Biochemist: A lone tryptophan, on a strand near two arginines, marks the binding site on our target, a PIN domain-containing protein from Methanobacteriaceae.

The target reads: MEKTYKILDASAFINGFEPNDNLNYTVPEITYEVKDLKSKIHLDQIISDGKLIIKSPSEFYVNKLDNIISESGDDLRLSYPDRQLLSLALEINDLNGSAIVLSDDYSIQNVLKILNIPFNSIITKGINQVYNWVKTCEGCKKEYPADYPEDVCEICGSKIFKRRIRN

The starting design, a three-helix minibinder of 89 residues, reads: NEAERRHKAFIRKLLGELKDAIQELKDNPDNPENDELFGLTDLLIRTTRKYLKKLDPNDPEVKAFAKEVKADVKEYERVDREDIERKNQ

Backbone model:
Amino acid sequence: MEKTYKILDASAFINGFEPNDNLNYTVPEITYEVKDLKSKIHLDQIISDGKLIIKSPSEFYVNKLDNIISESGDDLRLSYPDRQLLSLALEINDLNGSAIVLSDDYSIQNVLKILNIPFNSIITKGINQVYNWVKTCEGCKKEYPADYPEDVCEICGSKIFKRRIRN
Amino acid sequence: NEAERRHKAFIRKLLGELKDAIQELKDNPDNPENDELFGLTDLLIRTTRKYLKKLDPNDPEVKAFAKEVKADVKEYERVDREDIERKNQ
């Protein structure tokens, strides 16, 4: 079976990409961009499970990428972390075979088209956050929306209290 | 083994983040972003417990982690109760 090497942009960690093998790569500079606590927990969990390889591209592939993007003019729209990631993708695709880049970034995707390297957007979690709070009748336990205007239950007349929704 | 080392390193990071989250909730009780932070603190606790279960419970370091989690959860539950009481006044 042909192996597919997944090259992960910061958006993969932000959007909760779940690796199912050990063929997942990123560069150190992308890991530094993951700043929000939830995304950092996800990144560190993937590292803890041994499913992520953090690796810098060789100077040869950094230079090869720079030559390609200078000719196309795309170098003006790419950050340093983006260049490192794309250089790693080029290296892995050239040396190991089938690379795919997971990124939502239009500038990265445009360069990948030039390099003839496949890419996918990251599948995000579905909408599952409704409210952090709910109102609950003390007597009959009926639940009401957090913005319910009354403090008395319409069913039994008992008091309604706010409580926090737990995940 | 190497997996155990990675899991211990992860737990140490999680415990650091847990303490910081609890302290933020204590220091800034009126911050409107705290509803999200309560949710993230719940996630930190759940994840820490998950990875503790992957380690030998007789390991002294694992016992220390478990004791630390228990103490942090107790403080968090107090902070959570006080926040709920404020929101119901």

Structural biologist: The site also takes in a helical stretch mixing hydrophobic and polar side chains. All structures and effects on binding here are computed, not measured.

Biochemist: The first design puts threonine in place of Glu36, which has no stable partner, and tyrosine in place of Ile84, which rests on that tryptophan, target Trp133. What happens?

Structural biologist: It is predicted to bind more weakly than the start. The binder shifts, Tyr84 lies against target Arg166, and binder Asp35 and Lys87 lose contacts with Trp133. The larger ring may not fit the old spot, though either mutation could be responsible.

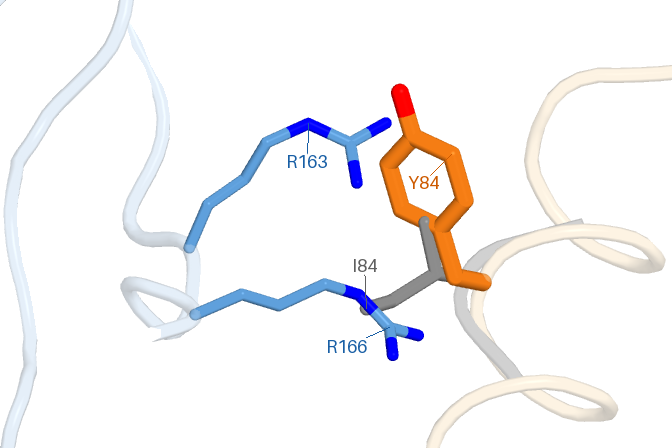
Tyrosine in place of Ile84 near target Arg163 and Arg166, with the old binder overlaid on the new pose, the old side chain gray, the new orange and target residues blue. In every panel, a dashed line is a polar contact in that particular model; the text goes by what most predictions agree on, which may be fewer bonds.

Biochemist: On helix 3, binder Asn88 leans on target Lys162 and hydrogen-bonds to its backbone. How about serine in place of Asn88?

Structural biologist: The ranking hardly moves. The shorter serine only grazes Lys162, so that hydrogen bond seems dispensable. The start remains our working design.

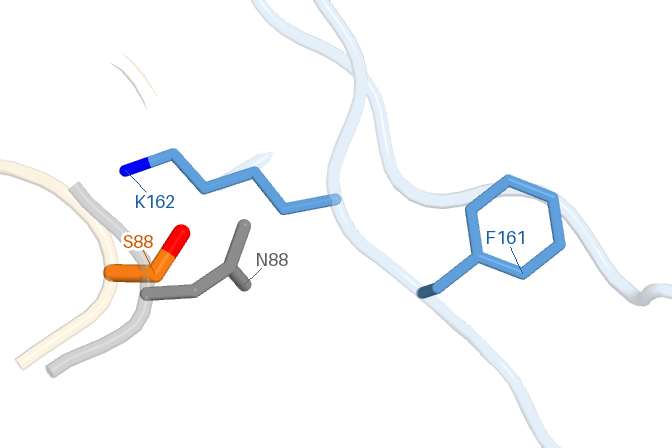
Serine in place of Asn88, beside target Phe161 and Lys162.

Biochemist: On helix 2, binder Tyr51 lies against target Gln45 and Asp49, hydrogen-bonding to the latter. What does arginine in place of Tyr51 do?

Structural biologist: It brings a large predicted loss, and the binder can no longer be placed reliably. Arginine could in principle pair with aspartate, but charge apparently cannot replace the fit of tyrosine's ring and hydroxyl.

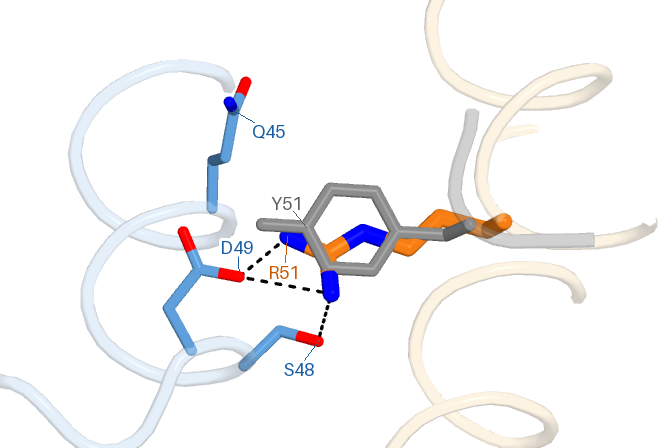
Arginine in place of Tyr51, with target Gln45, Ser48 and Asp49.

Biochemist: Take tyrosine in place of Phe38, which contacts target Arg164, with phenylalanine in place of Leu40, which contacts target Leu37 and Lys38.

Structural biologist: That design ranks lower. Both positions keep their partners, and Phe40 also reaches target Ile41, but binder Glu17 loses its hold on target Leu37 and Lys40. Added bulk may disturb neighbouring contacts.

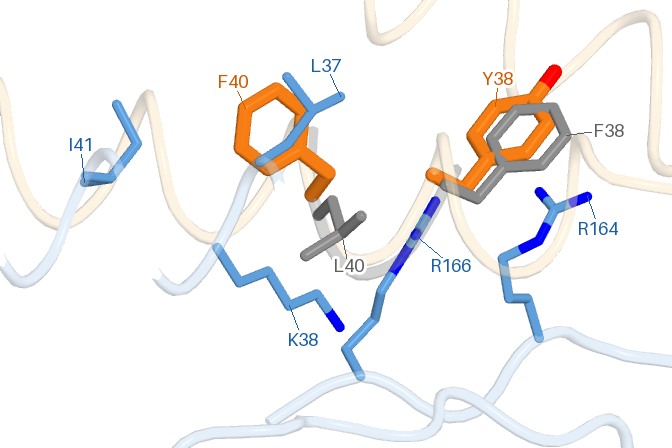
Phenylalanine in place of Leu40 and tyrosine in place of Phe38, with target Leu37, Lys38, Ile41, Arg164 and Arg166.

Biochemist: What about methionine in place of Leu43 and proline in place of Asp80? The leucine touches target Ile41, and the aspartate forms salt bridges with target Arg164 and Arg166.

Structural biologist: Predicted binding weakens. Met43 still meets Ile41, but Pro80 has no lasting partner and the binder shifts. Proline removes the charge and may distort helix 3, although its effect isn't separated from methionine's.

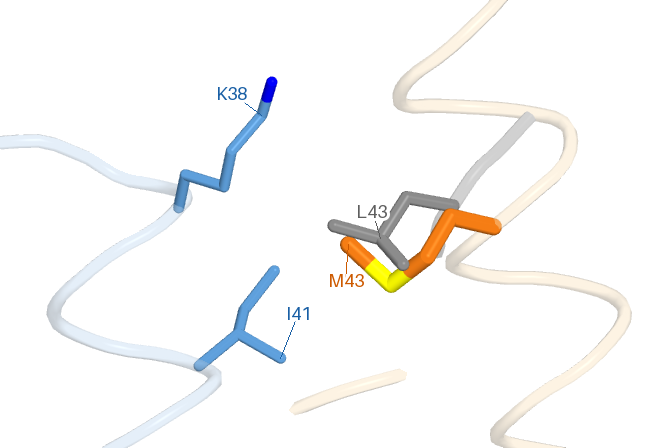
Methionine in place of Leu43, near target Lys38 and Ile41.

Biochemist: Next comes methionine in place of Phe38 and aspartate in place of Tyr51, changing the rings that meet target Arg164, Gln45 and Asp49.

Structural biologist: It's a predicted loss, with the binding arrangement too uncertain to assign contacts. Aspartate lacks the ring and might repel target Asp49, but methionine may contribute too.

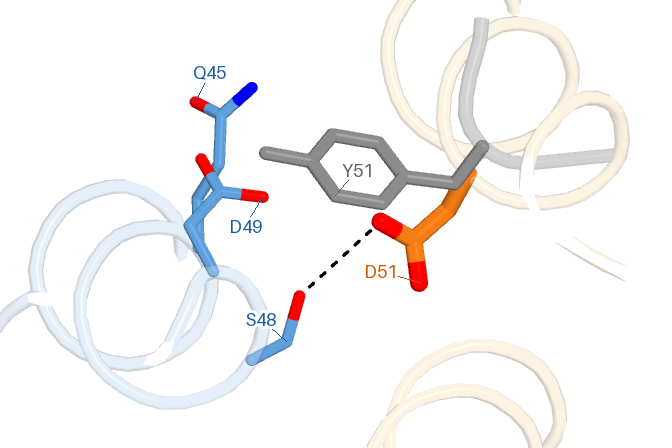
Aspartate in place of Tyr51, with target Gln45, Ser48 and Asp49.

Biochemist: And lysine in place of Arg46, a helix 2 residue that just brushes target Asn167?

Structural biologist: Predicted binding is essentially unchanged, so we stay with the start. Lys46 has no persistent target contact. Keeping the charge at a lightly engaged position probably disturbs little.

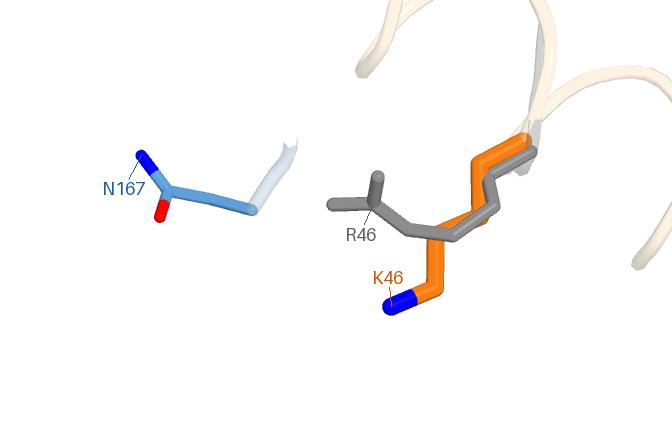
Lysine in place of Arg46, near target Asn167.

Biochemist: Now consider tyrosine in place of Phe38 with alanine in place of Leu40. Again, the old side chains meet target Arg164, Leu37 and Lys38.

Structural biologist: This is predicted to bind more tightly and becomes the working design. Both positions retain their partners, while binder Leu43 gains contact with target Lys38 and binder Lys13 settles against target Asp44. Only position 40 differs from the earlier Tyr38 design, so alanine is favored over phenylalanine there, perhaps because it lets the helices nestle together.

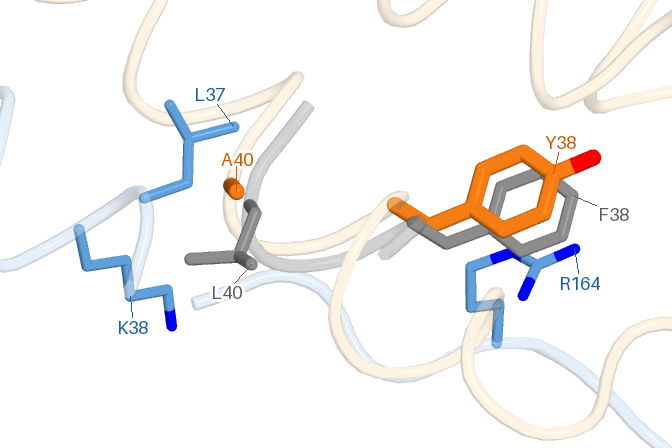
Alanine in place of Leu40 and tyrosine in place of Phe38, with target Leu37, Lys38 and Arg164.

Biochemist: From there, what of lysine in place of Arg6 and leucine in place of Ile84? Arg6, on helix 1, hydrogen-bonds to the backbone of target Ser48, and Ile84 now touches target Trp133 and Arg164.

Structural biologist: The design ranks far lower and has no dependable placement. Lysine lacks arginine's broad hydrogen-bonding group, and leucine branches differently from isoleucine. Either difference could matter, conservative as both mutations look.

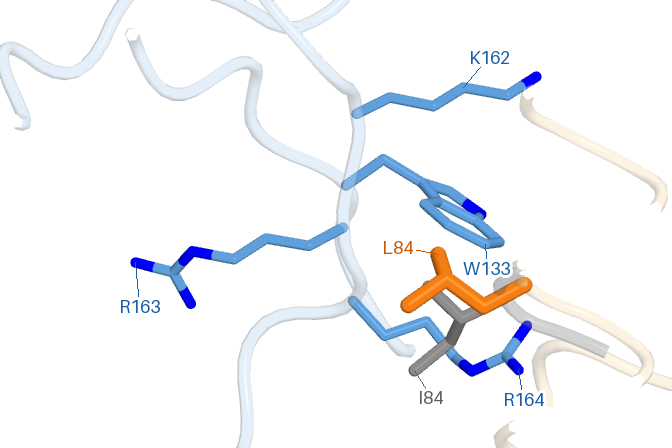
Leucine in place of Ile84, with target Trp133, Lys162, Arg163 and Arg164.

Biochemist: Suppose we have glutamate in place of Ala3, which has no regular target contact, and phenylalanine in place of Tyr38, which rests on target Arg164.

Structural biologist: That gives a predicted gain, and both mutations carry forward. Glu3 finds no stable partner, Phe38 stays on Arg164, and binder His7 regains a hydrogen bond to the backbone of target Ser48. Contacts at the mutated positions don't explain the gain, and neither mutation can take sole credit.

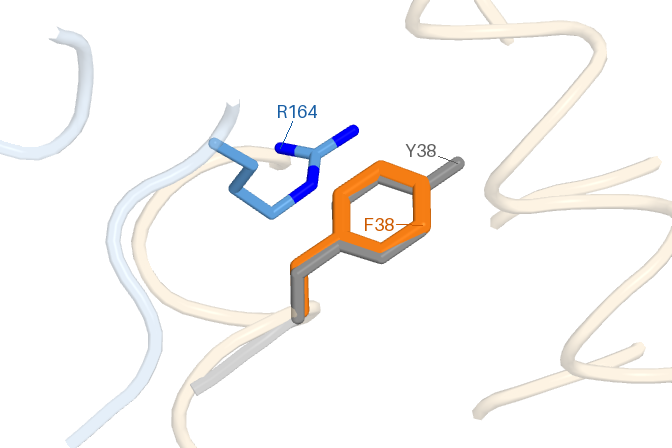
Phenylalanine in place of Tyr38, beside target Arg164.

Biochemist: Binder Ala40 sits against target Leu37 and Lys38. How does proline in place of Ala40 fare?

Structural biologist: It is predicted to bind more weakly. Pro40 keeps only target Leu37, and binder Asp35 loses its hydrogen bond to target Trp133 and its salt bridge to target Arg164. Proline cannot donate a backbone hydrogen bond, so it may deform this part of helix 2.

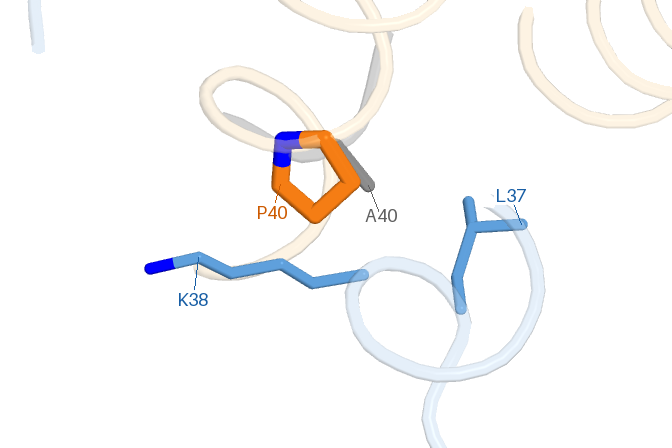
Proline in place of Ala40, with target Leu37 and Lys38.

Biochemist: Then there's glycine in place of the binder's Leu37, which skims the target's own Leu37, plus leucine in place of Asp80, which pairs with target Arg164 and Arg166.

Structural biologist: The predicted loss is large, and no trustworthy arrangement emerges. Glycine may loosen helix 2, and leucine cannot form salt bridges. Both designs lacking Asp80 rank lower, which suggests its charge matters, but each carries another mutation.

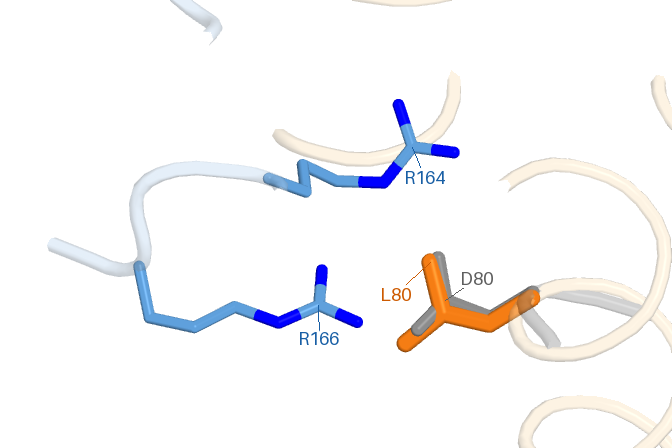
Leucine in place of Asp80, with the variant overlaid on the earlier design's pose beside target Arg164 and Arg166.

Biochemist: What follows from alanine in place of Leu44, which presses on target Ile41 from helix 2?

Structural biologist: It ranks higher, giving a new working design. Ala44 scarcely reaches Ile41, yet binder Glu36 gains a salt bridge to target Lys38, binder Phe38 meets target Tyr131, and binder Glu17 meets target Leu37. Some contacts go, including the bridge from binder Asp80 to target Arg166. Less bulk plausibly lets the wider interface settle better.

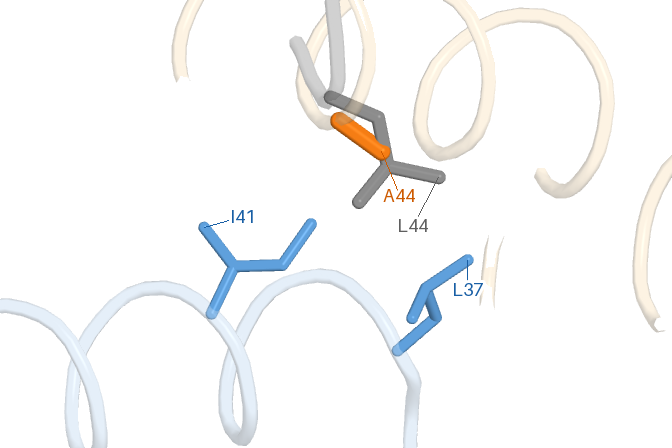
Alanine in place of Leu44, near target Leu37 and Ile41.

Biochemist: How about valine in place of Ala44, in light contact with target Ile41, and tryptophan in place of Tyr51, still on target Gln45 and Asp49?

Structural biologist: That design is predicted to bind far more weakly. Val44 contacts target Leu37 and Ile41, while Trp51 covers target Gln45, Ser48 and Asp49, hydrogen-bonding to Gln45 instead of Asp49. Binder His7 loses its hydrogen bonds to Ser48. Either larger side chain may be gaining local contact at its neighbours' expense.

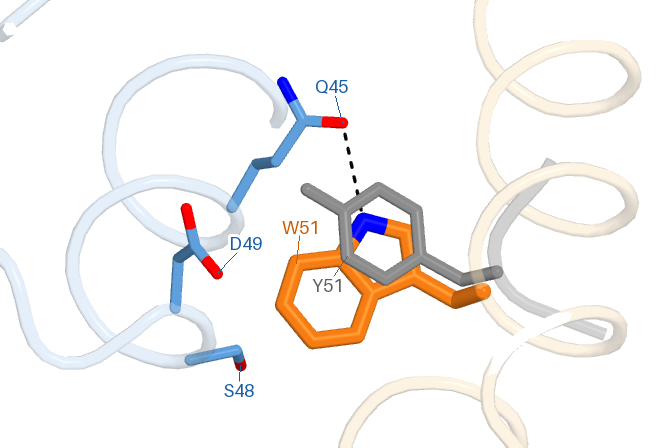
Tryptophan in place of Tyr51, with target Gln45, Ser48 and Asp49.

Biochemist: And tryptophan in place of Phe65, on helix 3, with no consistent target partner?

Structural biologist: It ranks about level and isn't kept. Binder Arg6 picks up contact with target Gly50, but Trp65 doesn't engage the target either, which probably explains the similar result.

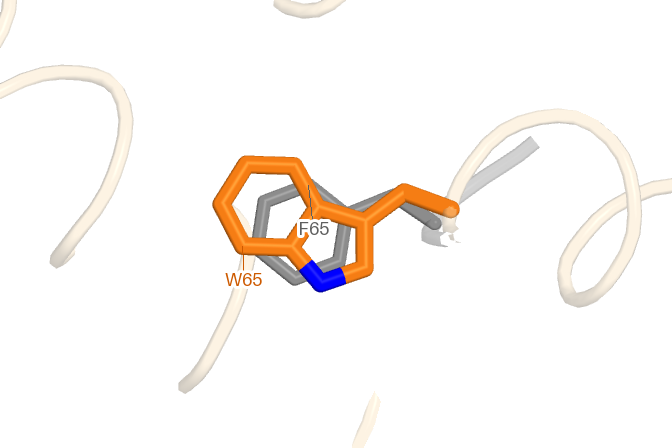
Tryptophan in place of Phe65, with no target residue close enough to draw.

Biochemist: Which design comes out best overall?

Structural biologist: The one with glutamate in place of Ala3 and alanine in place of both Leu40 and Leu44, with position 38 back to phenylalanine. It ranks far higher than the start, and its interface is confidently predicted.

Its sequence is: NEEERRHKAFIRKLLGELKDAIQELKDNPDNPENDELFGATDLAIRTTRKYLKKLDPNDPEVKAFAKEVKADVKEYERVDREDIERKNQ

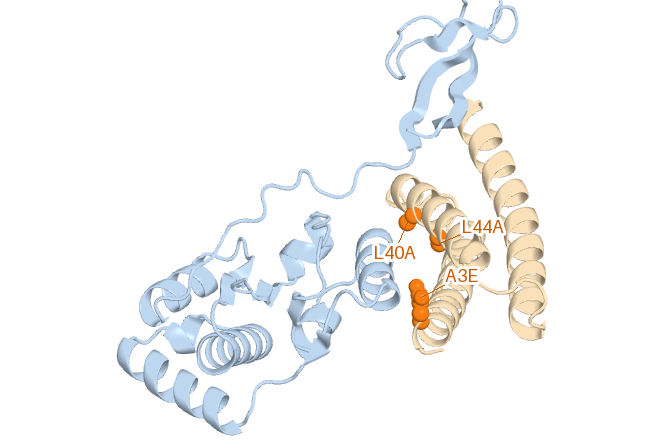
The final complex, with the target pale blue, the binder pale orange and side chains that differ from the start as orange spheres.

Biochemist: So what does this target want from a binder?

Structural biologist: Along the target's helical stretch, the predictions favor a binder with Arg6 and His7 hydrogen-bonding to target Ser48, Phe10 packed alongside, and Lys13 pairing with target Asp44. Binder Tyr51 supplies a ring and hydroxyl at target Gln45 and Asp49. Binder Leu14 and Leu43 cover target Ile41, while binder positions 40 and 44 do best with small, helix-friendly alanine.

At the target's strands, the favored design offers acidic Asp35, Asp42, Asp80 and Asp83 to the arginines, Phe38 to target Tyr131 and Arg164, and Ile84 to target Trp133. Many of these roles rest on modelled contacts, without an isolating mutation.

The predictions argue against replacing binder Tyr51, or putting bulk at 40 and 44 or proline at 40. Less directly, since those mutations come paired, they also favor leaving binder Arg6, Leu37, Asp80 and Ile84 alone.